# Side-chain requirements of a minibinder against a DUF1203 protein

The target is a DUF1203 domain-containing protein from Actinomycetes, and the sequence used may represent only one domain of it. The site is a helical stretch near its N-terminus, together with neighbouring loops and strand residues.

Target sequence: MTFQIHAIPTADLTLIRATATEQITAEGGEPARCCLRDAVAGDDLLLANYEPPLPEGTPYRETGAVFVHAEPCAGPESTDRYPSDWHRRPQVLRAYDARGWIHPATTVHDGTDPESAIVKQLAEPGVAWIHSRNVAYGCYMFTITAAGGR

Starting minibinder, 68 residues: QPYMTPEEAIKALQRLRKYAKDMKTAERALKMLTDFLEEHYPGYMADGDYRRRFDRAKEEAREAVRRQ

Folding the sequences together gives this model.
């Protein structure tokens, strides 16, 4: 009925911050996946490879570029509301089943009512979680799960 | 800011090979993770059972990076 959003976990952020080699000063607006916010101009960012977790054995694992703040930051604004900076940004809601295979409920929203799109998708039988991804470049943004069980 | 637990740290070591492409980088990440746990979870790091699990996970992560 409700949902929970997940930034990149702190343990993975620690590994990224220890290993990433591409540091960039933000021009402003880069989507930071540590806190699910647009970066402010002048922020220190890392551009790093990240593979969002999926069950072992699925052929649908993907690794791609993400921005994160170079230094630990405040983290997400909330865990049960869509990121406030990212309304109006079109997204693929890539649904997965419990095996980590792409579920046919996968859809696109135009950013105007992402919470309704998420709730509808989580209600589809067999949807276990969702990856929100940018439309044109396909970059991973964040993970969405159902809150409070079924 | 989100808080890493000692169990999450062990699980993250299983993923180190996905981030570190050489042993120098892997050792920096292992040191940073170890330092975090020493600072925030000194009791776990002093516990013989957890410390053995953590040290084993570090060595497995080293091996995984070496095989790349």
């Amino acid at each position: 009925m409700t949902f929970q959003i997940h930034a990149i976990p702190t343990a993975d952020l620690t590994l990224i911050r220890a290993t990433a080699t591409e540091q960039i000063t933000a021009e402003g607006g880069e989507p930071a996946r540590c806190c699910l916010r647009d970066a402010v101009a002048g922020d220190d960012l890392l551009l790093a490879n990240y593979e969002p977790p999926l069950p072992e054995g699925t052929p649908y694992r993907e690794t791609g570029a993400v921005f994160v703040h170079a230094e630990p930051c405040a983290g997400p604004e909330s865990t049960d509301r869509y990121p406030s900076d990212w309304h109006r940004r079109p997204q693929v809601l890539r649904a997965y089943d419990a095996r980590g295979w792409i579920h046919p409920a996968t859809t696109v929203h135009d950013g105007t009512d992402p919470e309704s799109a998420i709730v509808k998708q989580l209600a589809e039988p067999g949807v276990a979680w969702i990856h929100s991804r940018n439309v044109a470049y396909g970059c991973y943004m964040f993970t969405i799960t159902a809150a409070g069980g079924r | 800011q989100p808080y890493m637990t000692p169990e999450e740290a062990i699980k993250a070591l299983q993923r180190l090979r996905k981030y570190a492409k050489d042993m120098k980088t892997a050792e920096r990440a292992l040191k940073m993770l170890t330092d975090f746990l020493e600072e925030h979870y000194p009791g776990y790091m002093a516990d013989g059972d957890y410390r053995r699990r953590f040290d084993r996970a570090k060595e497995e992560a080293r091996e995984a990076v070496r095989r790349q």

The target helix presents Thr10, Ala11, Asp12, Thr14, Leu15, Ile16, Ala18 and Thr19, with Glu51 and Pro72 in nearby loops. The binder meets this surface with its N-terminal loop and its first two helices. All structures and effects described here come from computational prediction, and none is measured.

## Helix 1 and the adjoining loop

Consider R15K, which is predicted to improve binding greatly over the starting design. Binder Arg15, in helix 1, forms a salt bridge with target Asp12, and lysine keeps that bridge while also packing against the aspartate. Binder Tyr3 and Glu8 gain packing on target Pro72 and Thr10, respectively, although some contacts disappear, including the salt bridge from binder Lys18 to target Glu51. The slimmer lysine may let the helix seat more closely. This candidate becomes the best design so far.

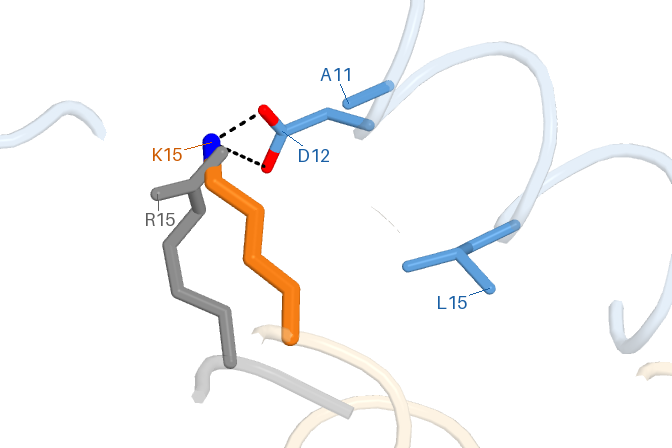
R15K beside target Ala11, Asp12 and Leu15, with the old side chain in gray, the new one in orange and target residues in blue. Here and below, any dashes link polar atoms that lie close in one sampled model; only those that persist from model to model count as bonds in the text.

Introducing Y19I into the binder sharply lowers its predicted affinity. Binder Tyr19 hydrogen-bonds to target Asp12 and lies against Leu15, Ile16 and Thr19, whereas the isoleucine candidate has no reliable placement on the target. Isoleucine is hydrophobic too, but it probably lacks the reach to span this patch, and its side chain cannot form the hydrogen bond.

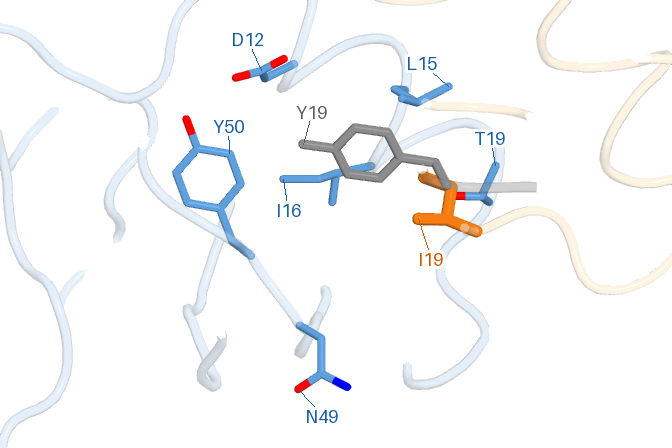
Y19I with target Asp12, Leu15, Ile16, Thr19, Asn49 and Tyr50.

Introduced into the best design so far, M4H produces a loss in predicted binding. Met4, in the binder's loop, rests on target Thr10 and Thr14, but histidine finds no lasting contact. The binder shifts, and its Tyr3 and Ala12 leave target Pro72 and Leu15. A flexible, nonpolar chain seems to suit the threonines better than a polar ring does.

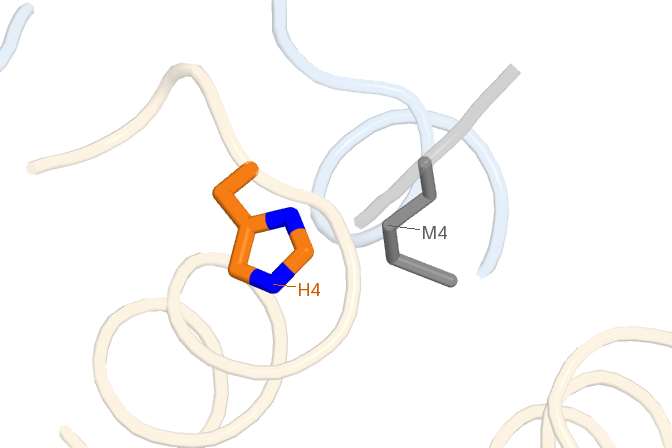
M4H, with the old binder laid onto the new pose and no target residue near enough to draw.

Consider Y19S, which is expected to weaken binding severely. Serine retains a hydroxyl but gives up the ring that covers target Leu15 and Ile16, and again no dependable complex emerges. Taken with the isoleucine result, this suggests that binder position 19 needs the bulk and reach of tyrosine, perhaps along with its well-placed hydroxyl.

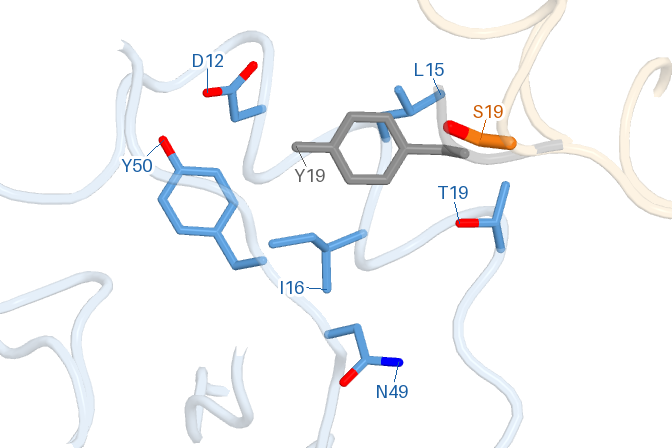
Y19S with target Asp12, Leu15, Ile16, Thr19, Asn49 and Tyr50.

Introducing E8K+K11S greatly lowers the computed affinity. Before these helix 1 edits, binder Glu8 lies against target Thr10 and binder Lys11 only grazes target Ala11. Afterwards the binder's position is uncertain. Charge reversal at position 8 is a plausible cause, but this candidate cannot separate the two edits.

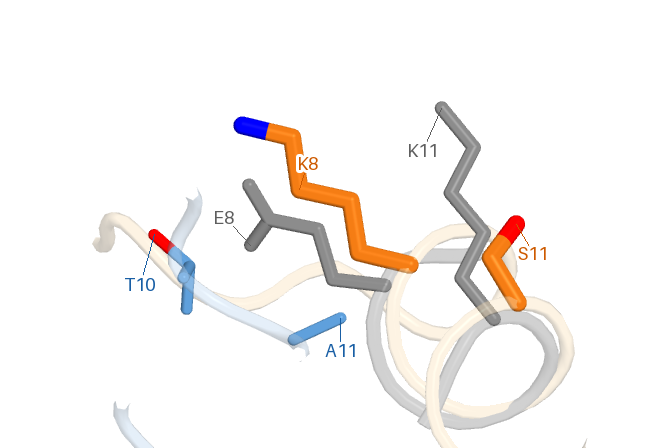
E8K+K11S laid onto the earlier design's pose, beside target Thr10 and Ala11.

Made in the best design so far, K18H produces a large loss in modelled binding. Binder Lys18 sits near the like charge of target Arg61, so replacing it might be expected to help. Histidine, however, holds no stable contact, and binder Met4 and Glu8 come off target Thr10 while binder Lys15 loses its packing on target Asp12. These losses may outweigh any relief of repulsion.

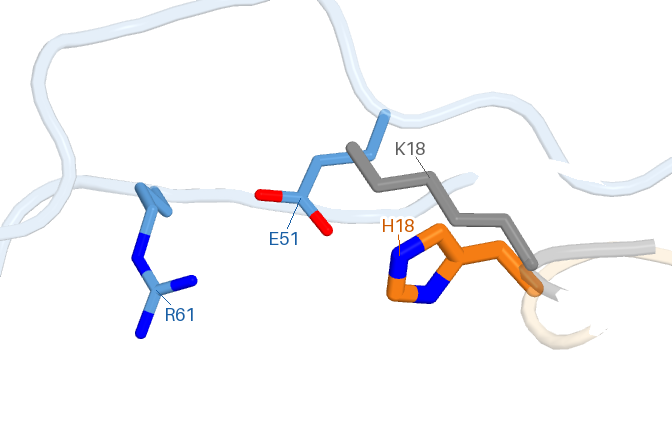
K18H near target Glu51 and Arg61.

Consider Y3I+K15S, which is predicted to make binding much worse. In the binder's loop, isoleucine loses the contact that Tyr3 makes with target Pro72. At binder position 15, serine scarcely reaches target Asp12, giving up both packing and salt bridge. Either shortened side chain could account for the result.

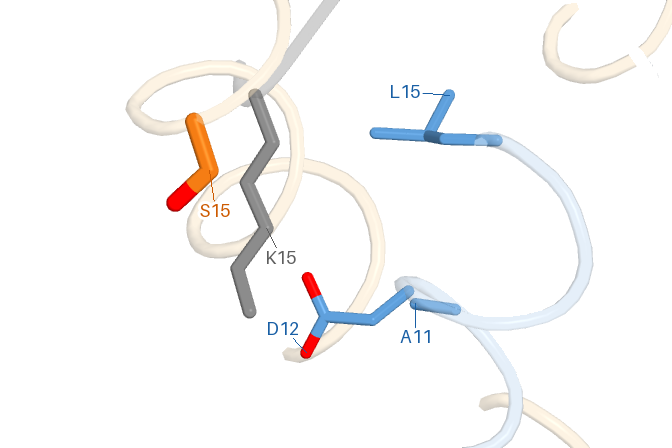
The K15S edit of this pair, with target Ala11, Asp12 and Leu15.

## The helix pair and the loop around target Thr14

Introducing R17P+L37V into the binder raises its predicted affinity. Neither position 17 in helix 1 nor position 37 in helix 2 has a persistent target contact, before or after. Binder Lys18 does regain its salt bridge with target Glu51, possibly because the adjacent proline alters the local helix geometry. The contacts explain little more, and neither edit can be credited alone. Both are carried forward with R15K.

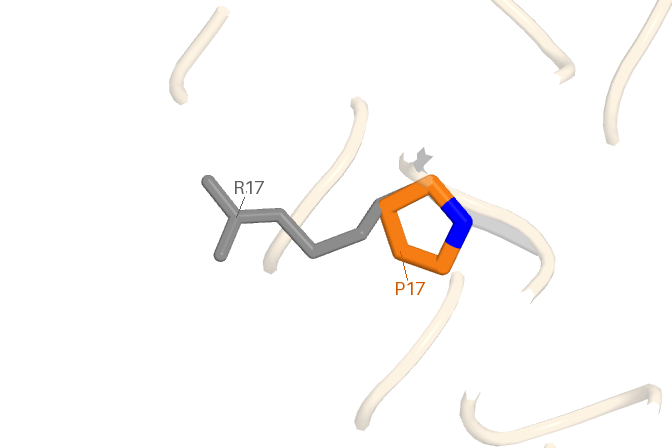
The R17P edit of this pair, with no target residue close enough to be shown.

Introduced into this new best design, A12P+R28F produces a large loss in computed binding. Binder Pro12 keeps alanine's contacts with target Ala11 and Leu15, and binder Phe28 settles on target Ala18, which arginine only brushes. Helix 2 gains further packing, but binder Tyr3, Met4 and Glu8 lose contacts with target Pro72, Thr14 and Thr10, respectively. Whichever edit is responsible, the gains along helix 2 apparently do not repay the losses near the N-terminus.

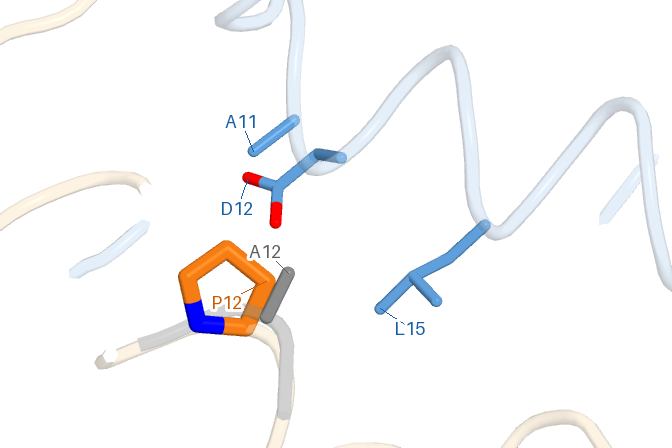
The A12P edit with target Ala11, Asp12 and Leu15, the old binder laid onto the new pose.

Consider Y3R, which is expected to worsen binding substantially. The binder's tyrosine lies on target Pro72, a common pairing of rings, while arginine makes only glancing contact with target Thr10. New hydrogen bonds involving backbone atoms appear elsewhere, but binder Glu8 loses its packing on Thr10. The aromatic contact seems to be worth more than these bonds.

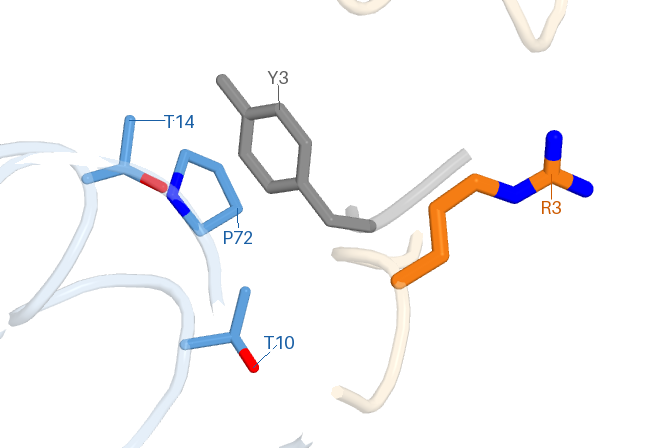
Y3R with target Thr10, Thr14 and Pro72.

Introducing M4A lowers the modelled affinity by a wide margin. Alanine hardly reaches target Thr10 and cannot extend to Thr14 as methionine does. As with histidine, the binder moves and its Tyr3, Glu8 and Ala12 lose packing, which suggests that Met4 holds this end of the interface in register.

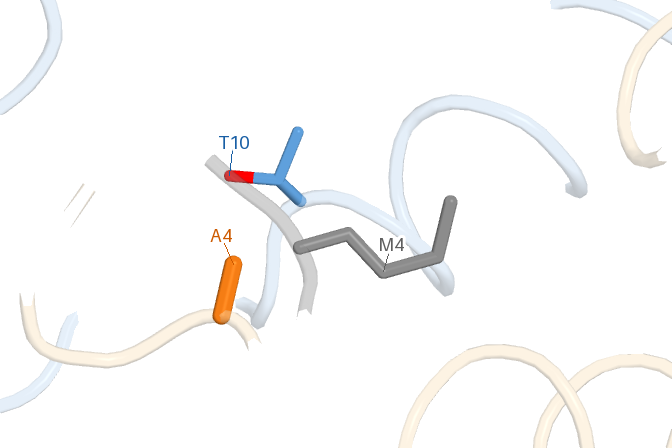
M4A beside target Thr10, with the old binder laid onto the new pose.

Placed in the best design so far, A12L produces a steep drop in predicted binding. Leucine touches the same target residues as alanine, Ala11 and Leu15, yet binder Met4 leaves both target threonines and binder Tyr3 moves from target Pro72 to Thr14. Position 12 probably has little spare room, so that extra bulk displaces the loop. The earlier Pro12 candidate is consistent with this reading.

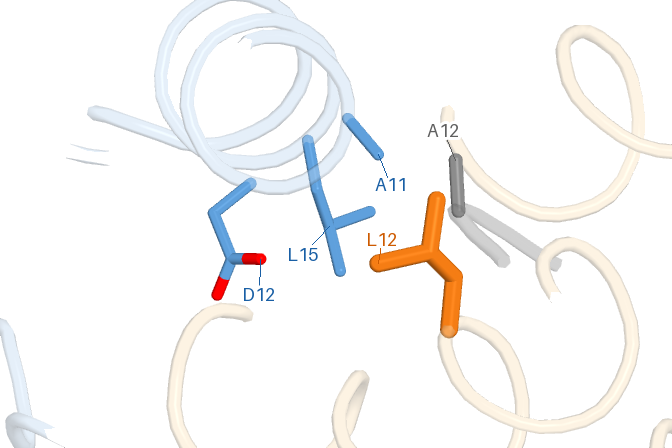
A12L with target Ala11, Asp12 and Leu15.

## The two ends of the target helix

Consider E8R, which is predicted to impair binding severely. Binder Glu8 rests against target Thr10, whereas the arginine candidate cannot be placed with confidence. Thr10 begins the target helix, where exposed backbone amides generally favor a negative charge, and this may explain why both candidates with a basic residue here fare poorly.

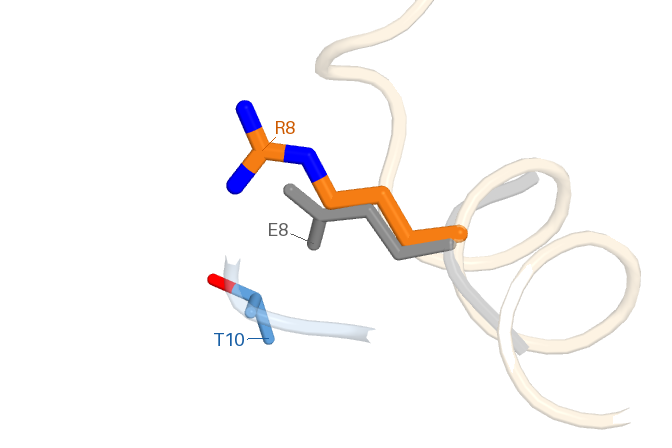
E8R laid onto the earlier design's pose, beside target Thr10.

Introducing M32E into helix 2 greatly reduces the expected affinity. The binder's methionine contacts target Thr14, while glutamate lies against Ala18 instead. A likely cost is the partial burial of a carboxylate beside a methyl group that offers it no polar partner.

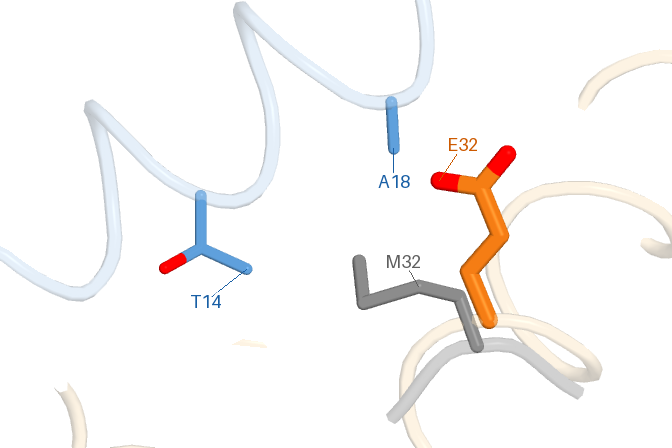
M32E with target Thr14 and Ala18.

Introduced into the best design so far, A29V produces a gain in predicted binding. Binder Ala29, in helix 2, only skims target Ala18 and Thr19, whereas valine packs against Ala18. Binder Arg28 also gains a hydrogen bond to the Ala18 backbone. Binder Tyr19 and Thr25 let go of target Thr19, and binder Met32 leaves target Thr14, but the closer fit around Ala18 appears to compensate. The edit is retained.

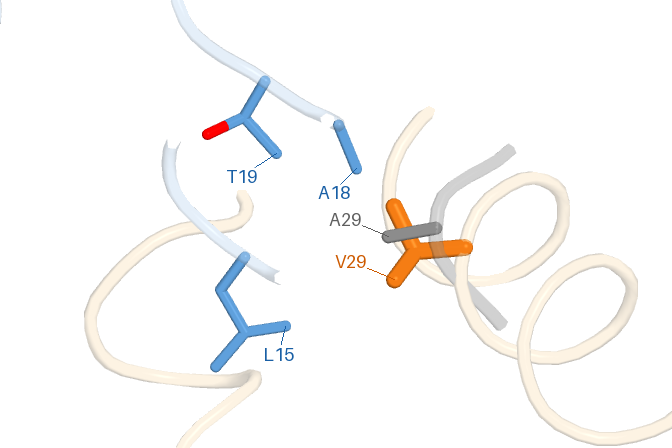
A29V with target Leu15, Ala18 and Thr19.

Consider E8V, which is computed to make binding far weaker. In the best design so far, binder Glu8 both packs against target Thr10 and hydrogen-bonds to it. Valine cannot make that side-chain bond, and no trustworthy pose results. Since a neutral replacement also fares badly, the losses at this position probably reflect the missing glutamate and not only an added positive charge.

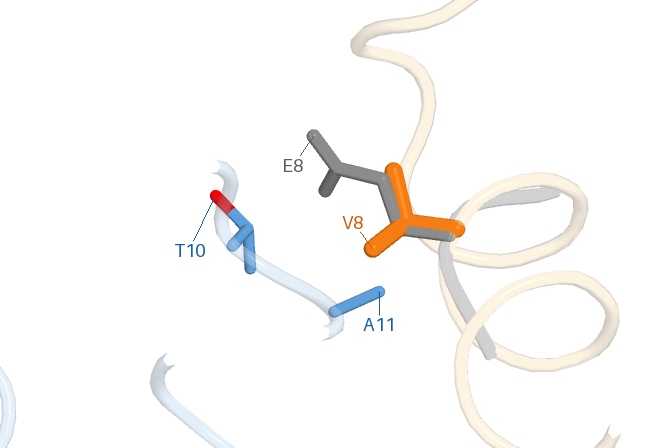
E8V laid onto the earlier design's pose, beside target Thr10 and Ala11.

Introducing K15F leaves the predicted affinity about the same. Like the binder's lysine, phenylalanine lies across target Ala11 and Asp12. It cannot form the salt bridge, but binder Lys18 now pairs with Asp12. Packing may therefore be the main role of position 15, at least when a neighbour supplies the charge. Lys15 is kept.

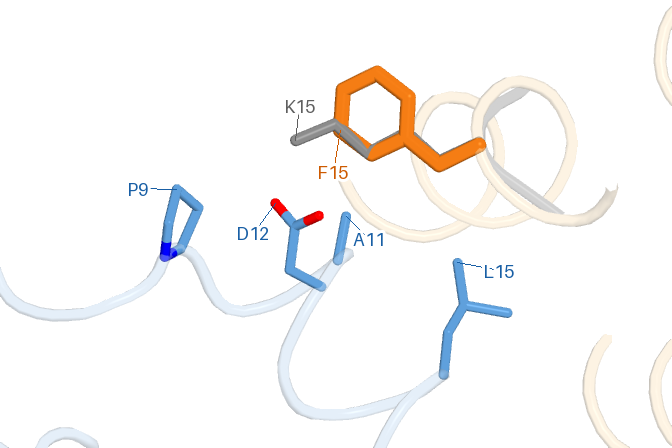
K15F with target Pro9, Ala11, Asp12 and Leu15.

## The interface as a whole

The best design of the series carries R15K+R17P+A29V+L37V. It is predicted to bind far better than the start, and its interface is modelled with confidence.

Final sequence: QPYMTPEEAIKALQKLPKYAKDMKTAERVLKMLTDFVEEHYPGYMADGDYRRRFDRAKEEAREAVRRQ

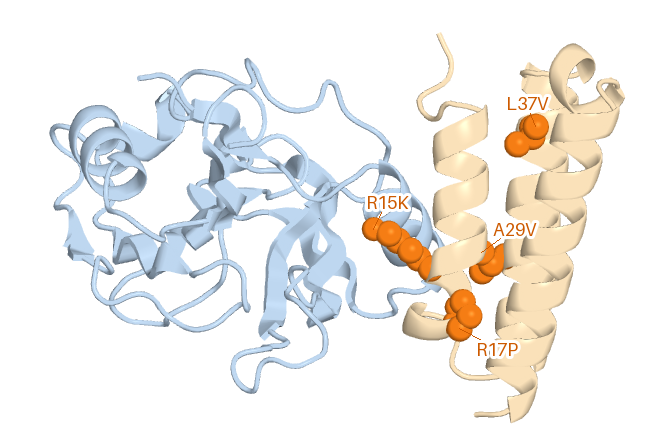
The final complex, with the target in pale blue, the binder in pale orange and side chains that differ from the start as orange spheres.

The predictions favor a binder that grips the target helix along its length. Helix 1 carries the centre of the interface: glutamate at position 8 bonds to target Thr10, a small alanine at 12 fits against target Ala11 and Leu15, and tyrosine at 19 spans target Asp12, Leu15 and Ile16. Position 15 is best served by a side chain that packs against Asp12, either lysine or phenylalanine, while lysine at 18 can pair with target Glu51. In the binder's loop, tyrosine at 3 covers target Pro72 and methionine at 4 bridges target Thr10 and Thr14. On helix 2, valine at 29 and methionine at 32 give target Ala18 nonpolar neighbours. Binder Pro17 and Val37 are favored as a pair, without steady target contact.

The predictions disfavor replacing the binder's Glu8 with a basic or branched nonpolar residue, shrinking its Tyr19 or Met4, putting histidine at 4 or 18, enlarging position 12, and placing arginine at 3 or glutamate at 32. In this series, new contacts elsewhere do not make up for dislodging the binder's N-terminal loop.